# Reading a nanobody interface on a bacterial phosphatase

The target is a phosphotyrosine protein phosphatase I domain-containing protein from Actinomycetes, and the sequence here may be just one domain of it.

Target sequence: MHILFVCTGNICRSPTAERLTRAYADTHLDDPSRLTAESAGTGAVYGSAMEPTSELVLRSLGGDGRNFQARQIDPEMVAAADVILTMTRQHRTRVLNTSPRALPRTFTLREAQSLLERVPRSALSSPKDLDRRCRELVAEMGRQRATRHSARPRSDDIRDPIGADPGTYVTVGEDIAESLTAWLDVCCGLEPEQDG

The binder is a nanobody of 124 residues. Both chains are numbered sequentially, without an antibody numbering scheme.

Starting sequence: QVQLQESGGGLVQPGGSLRLSCAASGFTFEDNSMSWVRQAPEKGLEWVSTIMKRSSYKYYKDSVKGRFTVSRDNAKNTLYLQMNSLKPEDAAQYYCARGAIGVITNYVYGIDLRGQGTQVTVSS

Computed backbone of the complex, before any changes:
């Protein structure tokens, strides 16, 4: 199962999500190669390492930003991904403007998290077949998106921390980790027990 | 000045219960994820539990799931750990820390311990 994360510069938000997914796979899966991720930007700072403050936040969350190089999104990356998770609605629009066939498998990360509460887990196959389970989860998310009646999402966007204080970088990194972990736990069949 | 003060430790028998508290000051508590870690004598730090900012999600080390409950009171800037069905292997010095430690990797990495910790002793 392969995830493409998308933001603007590919130096703060989407690299954090990419590298946290790698760390998640290494920690929780018997075969980490079953879950892979990459990231790209809609206006990438080509070839750049992670932004230094975002890299420190990533490290504190258990990820590794070494050897990262920023990349511009292209149609081959979109075609190779089983799911595309964008940091904002504007990023989602940019992906779909150039790759409209990706609509059924493209969500904001926040939207993907919010849809999980309506996904019946009985519709999902065994986590031993992640590719099949991922396709089923993505299909179910698409169905729930079409029937969703919430008044307005409060924020489907994870803001760009560039130029803000270090506390903003921490908040953005933790928001990514929270949404990503919630989604990966369902995808991998690792959800904690639900207590009230 | 970030300050964390752990309390509520003590001596219990196997199967007993304790409730740890962590009083926090010097930062906006509700906007920060908080974690519990522990250290047994001559061993490394071990992640125990994390509660995300605004109490959104709770995470536990597998060996404590179903026995431990992390919670927070944002109005009192206080983090809690309810420990039930205590086992000898739970005996350690317990610390709270700022951050979403262990959420992704279950390992303690780059932690900044600010308090003295509180001792939990489980004797058979």
């Amino acid at each position: 199962m392969h995830i493409l994360f998308v933001c603007t510069g590919n130096i703060c938000r989407s690299p954090t999500a990419e590298r946290l997914t790698r760390a998640y796979a290494d920690t929780h899966l018997d075969d980490p190669s079953r879950l892979t991720a990459e990231s790209a930007g809609t206006g990438a700072v080509y070839g750049s390492a992670m932004e230094p403050t975002s890299e420190l936040v990533l490290r504190s969350l258990g990820g590794d930003g070494r050897n990262f190089q920023a990349r511009q999104i292209d149609p081959e990356m979109v075609a190779a991904a089983d799911v595309i998770l964008t940091m904002t609605r504007q990023h989602r629009t940019r992906v779909l403007n150039t790759s409209p066939r990706a609509l059924p498998r493209t969500f904001t990360l926040r939207e993907a998290q919010s849809l999980l509460e309506r996904v019946p887990r009985s519709a999902l196959s065994s986590p031993k077949d992640l590719d099949r389970r991922c396709r089923e989860l993505v299909a179910e998310m698409g169905r729930q998106r079409a029937t969703r009646h919430s008044a307005r999402p409060r924020s489907d966007d994870i803001r760009d921390p560039i130029g803000a204080d270090p506390g903003t970088y921490v908040t953005v990194g933790e928001d990514i980790a929270e949404s990503l972990t919630a989604w990966l736990d369902v995808c991998c069949g690792l959800e904690p027990e639900q207590d009230g | 000045q970030v300050q964390l003060q752990e309390s509520g430790g003590g001596l219990v028998q196997p199967g007993g219960s304790l409730r740890l508290s962590c009083a926090a000051s010097g930062f906006t508590f509700e906007d920060n994820s908080m974690s519990w870690v522990r250290q047994a004598p001559e061993k490394g730090l071990e992640w125990v539990s994390t509660i995300m900012k605004r109490s959104s999600y709770k995470y536990y080390k597998d060996s404590v799931k179903g026995r431990f409950t992390v919670s927070r009171d944002n109005a009192k800037n206080t983090l809690y750990l309810q420990m039930n069905s205590l086992k000898p292997e739970d005996a350690a010095q317990y610390y709270c820390a700022r951050g979403a430690i262990g959420v992704i990797t279950n390992y303690v990495y780059g932690i900044d311990l600010r308090g003295q910790g509180t001792q939990v002793t489980v004797s058979s």

The site on the target is mostly helical. It includes an acidic stretch (Glu174, Asp175, Glu178), a hydrophobic patch (Leu20, Ala23, Tyr24), a helix end running from Arg59 to Gly62, and a tail spanning Glu191 to Asp195.

Nothing here is measured in a lab: every structure and outcome is a computed prediction. Each candidate is compared with the baseline, the best design so far. From here on, residues belong to the binder unless marked as the target's.

## CDR2 and its surroundings

If p.Ser56Gly were the only difference from the baseline, would binding stay the same?

Prediction: No, it would increase. Ser56 hydrogen-bonds to target Glu178, whereas glycine only grazes target Gln194. Nearby Arg54, however, gains packing and a backbone hydrogen bond with target Glu178, despite approaching the like charge of target Arg110. Glycine's flexibility may let the loop settle more comfortably. Gly56 joins the baseline.

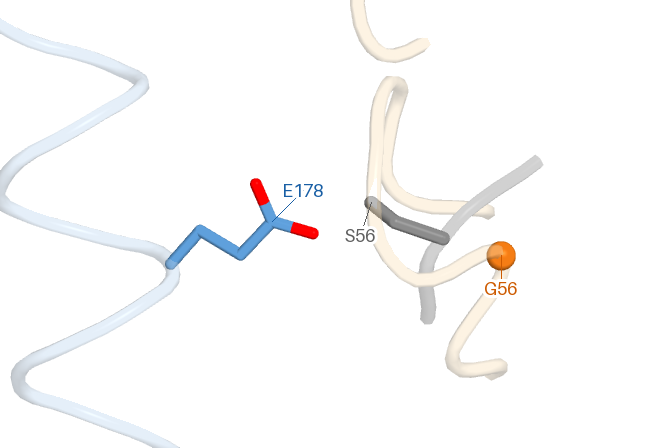
The p.Ser56Gly change beside target Glu178, with the old side chain in gray, the new residue in orange and the target in blue. Each close-up shows one of several predicted models, with close polar atoms joined by dashes; a bond that most other predictions lack is treated as absent in the text.

What happens to affinity with p.Tyr57Pro in CDR2 and p.Tyr109Arg in CDR3?

Prediction: Affinity falls sharply. Tyr57 rests against target Gln194 and Tyr109 against target Arg59, but the changed binder cannot be placed reliably. Proline may distort CDR2, and arginine may be repelled by target Arg59. Their effects cannot be separated here.

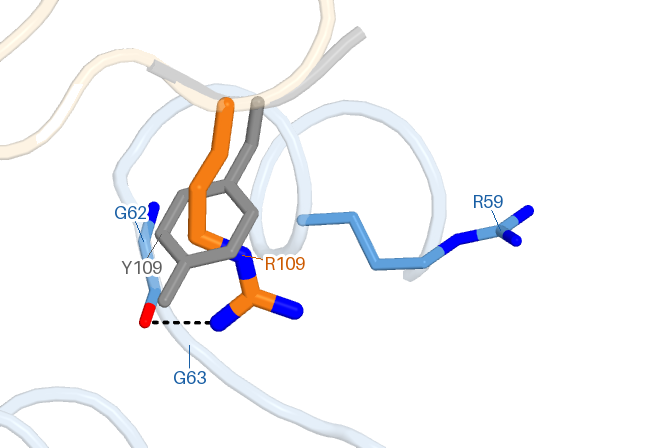
The p.Tyr109Arg change with target Arg59, Gly62 and Gly63.

Does p.Met52Ile reduce affinity for the target?

Prediction: Yes, affinity seems to decrease. Both side chains lie against target Glu178. Ser33 gains a hydrogen bond to that glutamate, but Arg54 and Ser55 lose their backbone bonds to it, and Arg54 its packing too. Isoleucine branches close to the backbone, which may nudge the loop out of position.

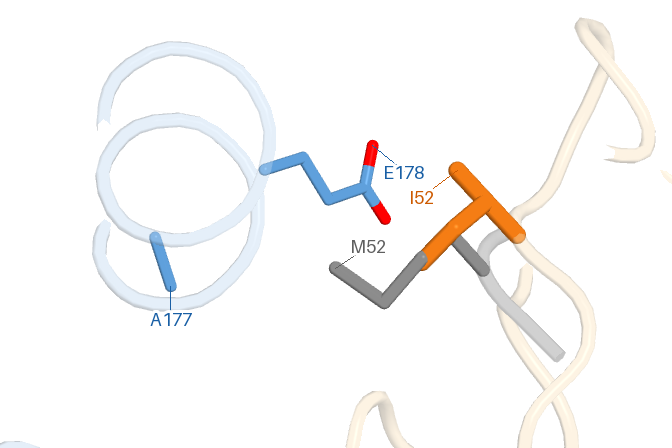
The p.Met52Ile change with target Ala177 and Glu178.

Compared with the baseline, does the p.Arg54Lys candidate bind better?

Prediction: No, binding is on a par. Lysine keeps the packing and backbone hydrogen bond with target Glu178 and remains near target Arg110. Arginine's salt bridge to target Asp175 disappears, suggesting that this bridge adds little. The baseline keeps Arg54.

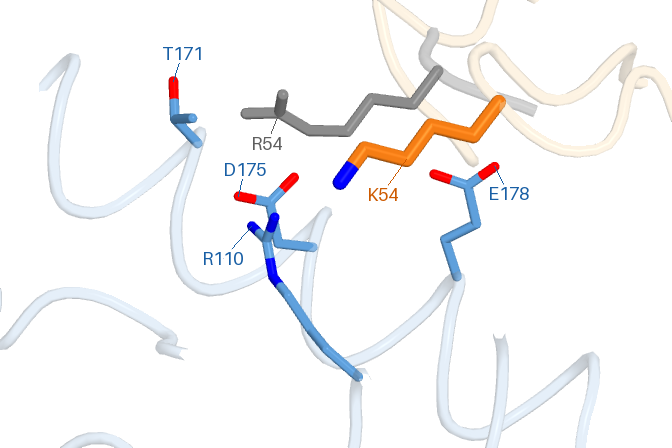
The p.Arg54Lys change with target Arg110, Thr171, Asp175 and Glu178.

Does p.Ser55Lys favor or disfavor binding?

Prediction: It disfavors binding. Lysine forms a salt bridge with target Glu117, and Tyr57 gains contact with target Ala182. In exchange, positions 54 and 55 lose their backbone hydrogen bonds to target Glu178, and Arg54 no longer leans on it. The new charge pair apparently fails to make up for the disturbed loop.

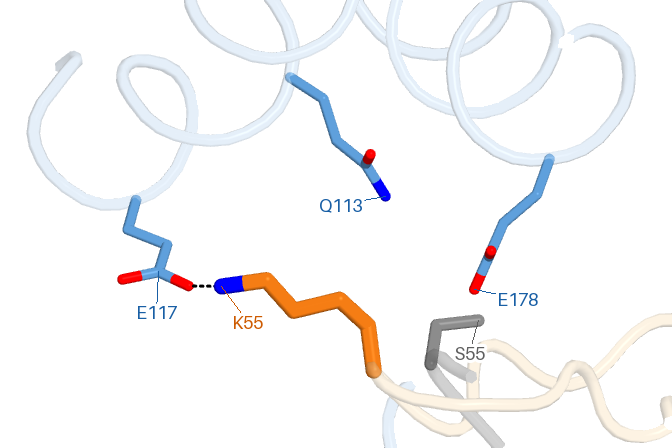
The p.Ser55Lys change with target Gln113, Glu117 and Glu178.

If p.Tyr57Trp and p.Tyr109Phe were the only differences, would binding stay the same?

Prediction: Yes, about the same. Tryptophan extends the contact at position 57 from target Gln194 to target Glu191 and Pro192, while Phe109 still meets target Arg59. Lys58 loses its salt bridge to target Asp195. This pair of aromatic replacements seems tolerated, but neither is carried forward.

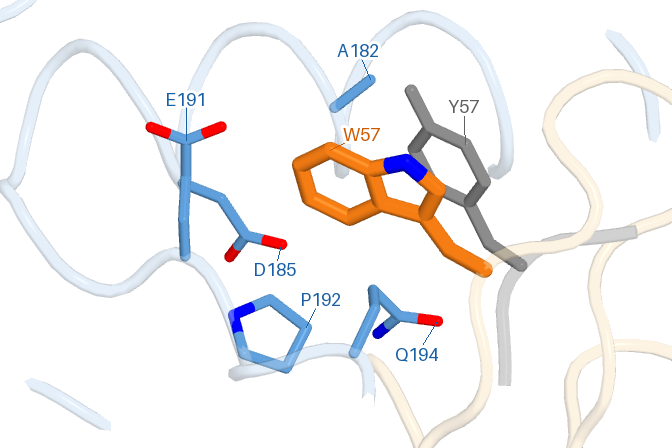
The p.Tyr57Trp change with target Glu191, Pro192, Gln194 and nearby residues.

## The acidic helix and the target's tail

How does affinity respond to p.Gly99Glu in CDR3?

Prediction: It drops steeply. Gly99 only brushes target Glu174, and with glutamate there, no dependable binding arrangement emerges. Repulsion between the acids could contribute, as could the burden of fitting a side chain where there was none.

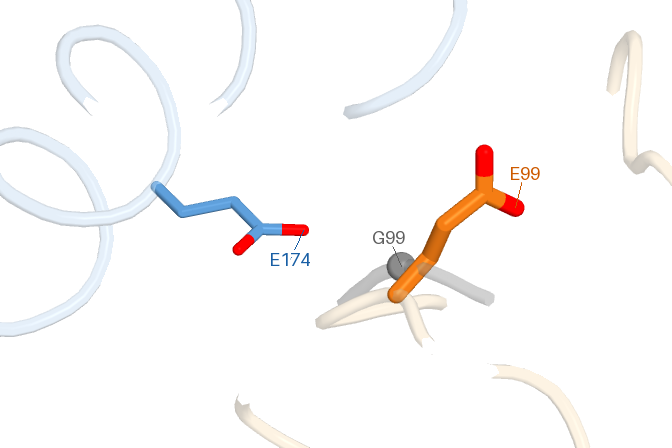
The p.Gly99Glu change with target Glu174.

Does p.Ala100Phe reduce affinity?

Prediction: No, affinity seems to increase greatly. Alanine scarcely reaches target Leu61 and Glu174, while phenylalanine lies across target Ala177, Glu178 and Thr181. The ring probably fills spare space, and even an acidic helix offers carbon atoms to pack against.

Target Glu178 also changes partners, giving up Arg54 and Ser55 for a hydrogen bond with Ser33 and a salt bridge with Lys53, so those earlier CDR2 contacts appear replaceable. Val103 adds a backbone hydrogen bond to target His28. Phe100 joins the baseline.

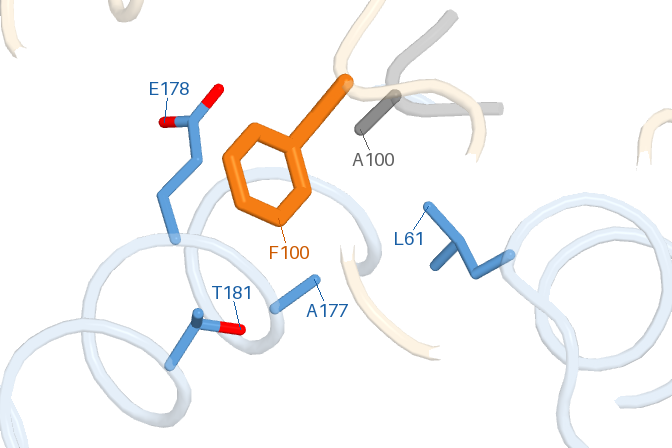
The p.Ala100Phe change with target Leu61, Ala177, Glu178 and Thr181.

Does p.Lys58Tyr in CDR2 improve on this baseline?

Prediction: No, binding declines. Lys58 makes a backbone hydrogen bond to target Gln194. Tyrosine instead rests on that residue and hydrogen-bonds to the backbone of target Asp195, while Phe100 gains packing with target Glu174. The contacts offer no clear explanation, though a positive charge may better suit the acidic tail.

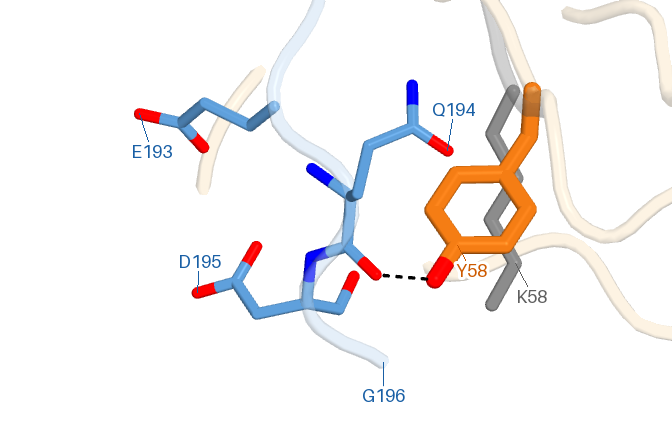
The p.Lys58Tyr change with target Glu193, Gln194, Asp195 and Gly196.

Do p.Tyr57Trp and p.Gly99Tyr together favor or disfavor binding?

Prediction: They strongly disfavor it. Trp57 keeps tyrosine's contacts with target Pro192 and Gln194 and adds target Glu191. Tyr99 presses against target Val170 and Glu174. Lys53 and Arg54 gain backbone bonds to target Glu178, while Thr105 leaves target Ala23. Since Trp57 is tolerated in the earlier pairing, bulk at position 99 is the likelier cause, although this candidate does not isolate it.

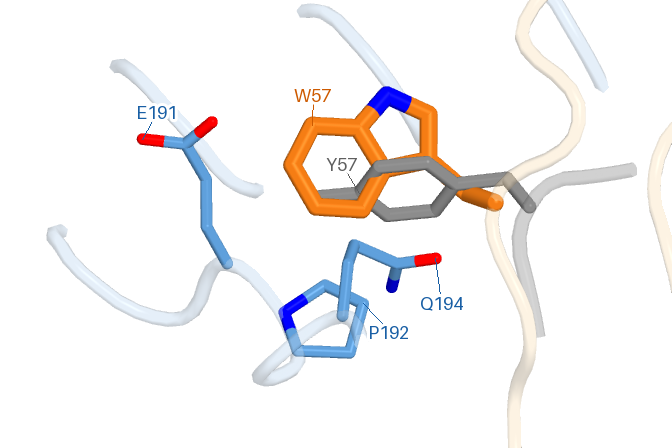
The p.Tyr57Trp change with target Glu191, Pro192 and Gln194.

## CDR1 and the rim

If p.Asn32Tyr were the only difference, would binding stay the same?

Prediction: Yes, roughly. Asn32 has no consistent contact with the target, and tyrosine only skims target Glu174. Elsewhere, Ile104 gains target Ala177, Thr105 loses target Ala23, and Tyr109 moves from target Arg59 to target Ser60 and Gly62. These shifts bring no clear benefit, and Asn32 stays.

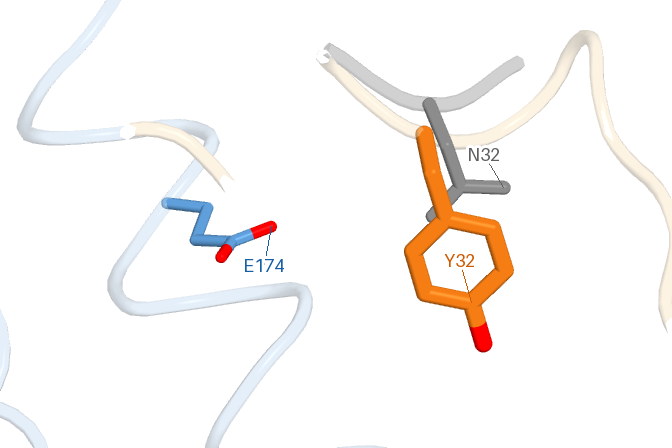
The p.Asn32Tyr change with target Glu174.

What happens to affinity with p.Glu30Ser in CDR1 and p.Tyr107Lys in CDR3?

Prediction: Affinity rises. Neither position touches the target consistently, before or after. Tyr109 and Thr105 shift just as they do with p.Asn32Tyr, so the contacts do not explain the gain. Removing an acid and adding a base may suit this acidic site at longer range, but neither change can be credited alone. Both join the baseline.

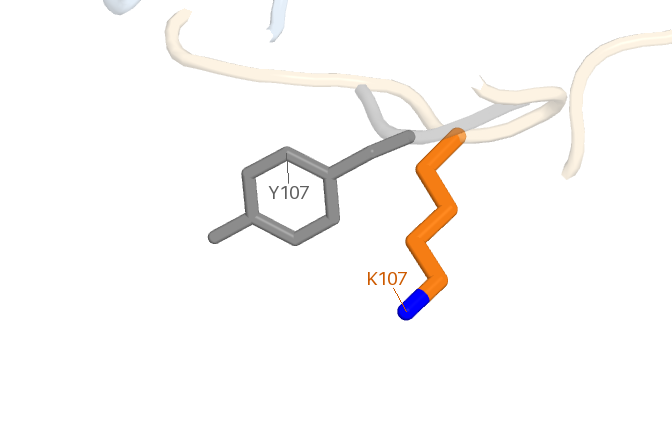
The p.Tyr107Lys change, with no target residue near enough to draw.

## The helical face under CDR3 and CDR2

Does p.Phe100Ile reduce affinity?

Prediction: No, affinity seems steady. Isoleucine keeps the backbone hydrogen bond to target Glu174 and the packing with target Glu174 and Glu178, trading target Ala177 and Thr181 for target Leu61. Target Glu178 gives up its bonds with Ser33 and Lys53 and returns to Arg54 and Ser55. Hydrophobic bulk thus seems to matter more than an aromatic ring. Phe100 stays.

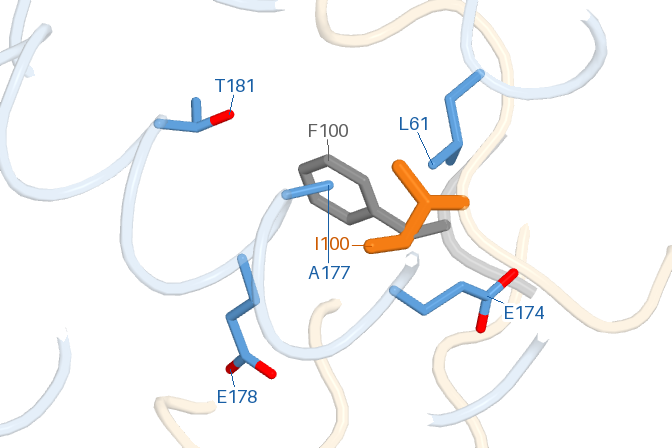
The p.Phe100Ile change with target Leu61, Glu174, Ala177, Glu178 and Thr181.

Compared with the baseline, does the p.Gly99Lys candidate bind better?

Prediction: No, binding declines sharply. Although glycine sits beside target Glu174, lysine forms no salt bridge there and instead meets target Ser60. Lys53 loses its bridge to target Glu178, while Met52 gains contact with target Thr181. Candidates with acidic, aromatic and basic residues at position 99 all fare badly, suggesting a need for glycine's small size or backbone freedom.

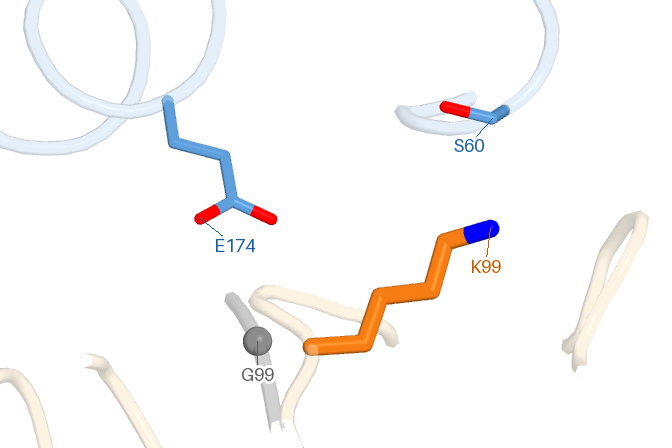
The p.Gly99Lys change with target Ser60 and Glu174.

Does p.Thr105Asn in CDR3 favor or disfavor binding?

Prediction: It strongly disfavors binding. Threonine nestles against target Gly62. With asparagine, the binder sits differently on the target, and position 105 makes only glancing contact with target Leu56. Threonine's compact, branched shape may brace CDR3 in a way the more polar asparagine cannot.

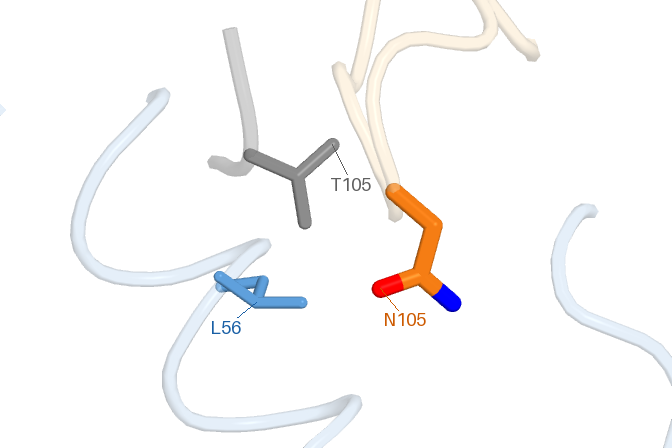
The p.Thr105Asn change with target Leu56, with the old binder overlaid on the new pose.

If p.Lys53Tyr in CDR2 were the only difference, would binding stay the same?

Prediction: No, it would decrease greatly. Lys53 forms salt bridges with target Asp175 and Glu178. Tyrosine hydrogen-bonds to the first and lies against the second, but offers no charge to either. Lys58 also loses its backbone bond to target Gln194. A positive charge beside these acids appears to be worth much more than a neutral hydrogen bond.

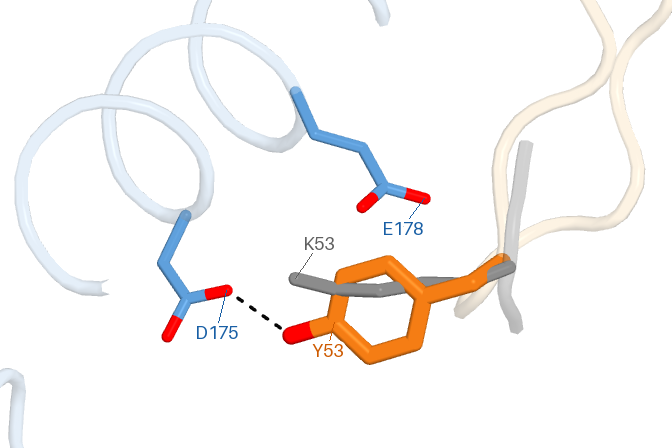
The p.Lys53Tyr change with target Asp175 and Glu178.

How does affinity respond to p.Ile104Phe in CDR3?

Prediction: It falls a long way. Ile104 fits against target Leu20, Ala23, Tyr24 and Ala177, with backbone hydrogen bonds to target Thr27 and His28. Phenylalanine loses target Ala23 and His28. Although Met52 gains target Thr181, Lys53 loses its bridge to target Glu178 and Tyr109 leaves target Ser60. Both side chains are hydrophobic, so the likely problem is shape: the ring may be too large to seat properly.

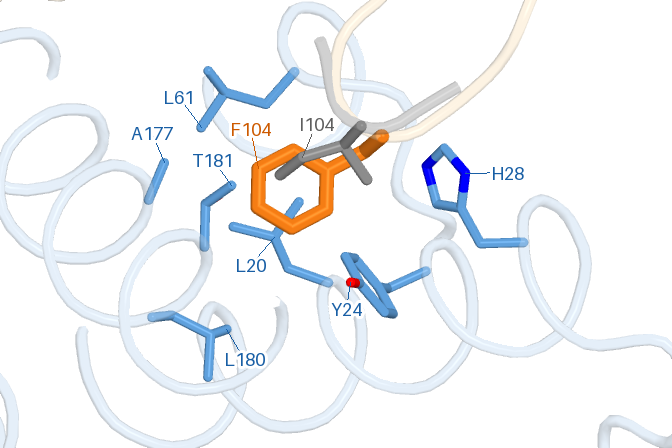
The p.Ile104Phe change with target Leu20, Tyr24, His28, Ala177 and nearby residues.

## The interface as a whole

The best design in the series carries p.Glu30Ser, p.Ser56Gly, p.Ala100Phe and p.Tyr107Lys. It is predicted to bind far better than the starting design, and its interface is modelled with confidence.

Final sequence: QVQLQESGGGLVQPGGSLRLSCAASGFTFSDNSMSWVRQAPEKGLEWVSTIMKRSGYKYYKDSVKGRFTVSRDNAKNTLYLQMNSLKPEDAAQYYCARGFIGVITNKVYGIDLRGQGTQVTVSS

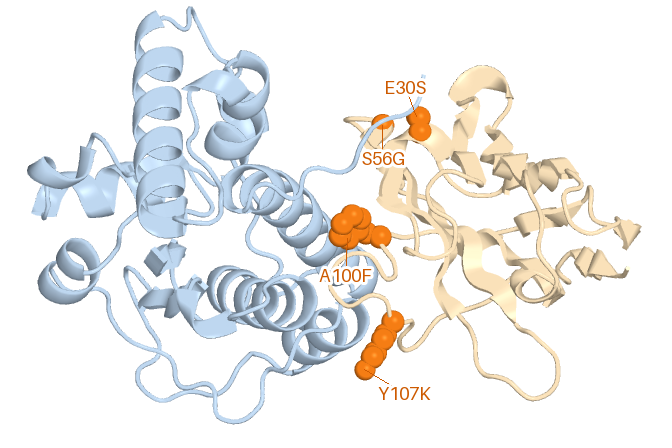
The final complex, with the target in pale blue, the binder in pale orange and side chains that differ from the start as orange spheres.

The predictions favor two hydrophobic anchors in CDR3. Position 100 wants bulk against the target's acidic helix, from either phenylalanine or isoleucine. Position 104 is choosier, preferring isoleucine in the patch around target Leu20, Ala23 and Tyr24. Beside these anchors, they favor glycine at 99 and threonine at 105.

In CDR2, the predictions favor a positive Lys53 against target Asp175 and Glu178, supported by unbranched Met52, small residues at 55 and 56, and Lys58 by the acidic tail. Aromatic residues suit positions 57 and 109, and the more positive combination of Ser30 and Lys107 suits the rim, though both lessons rest on paired changes.

The changes to avoid, on these predictions, are a large side chain at 99, phenylalanine at 104, asparagine at 105, loss of the charge at 53, and Pro57 combined with Arg109. An extra contact seems to help this binder only when the surrounding loops still fit the target.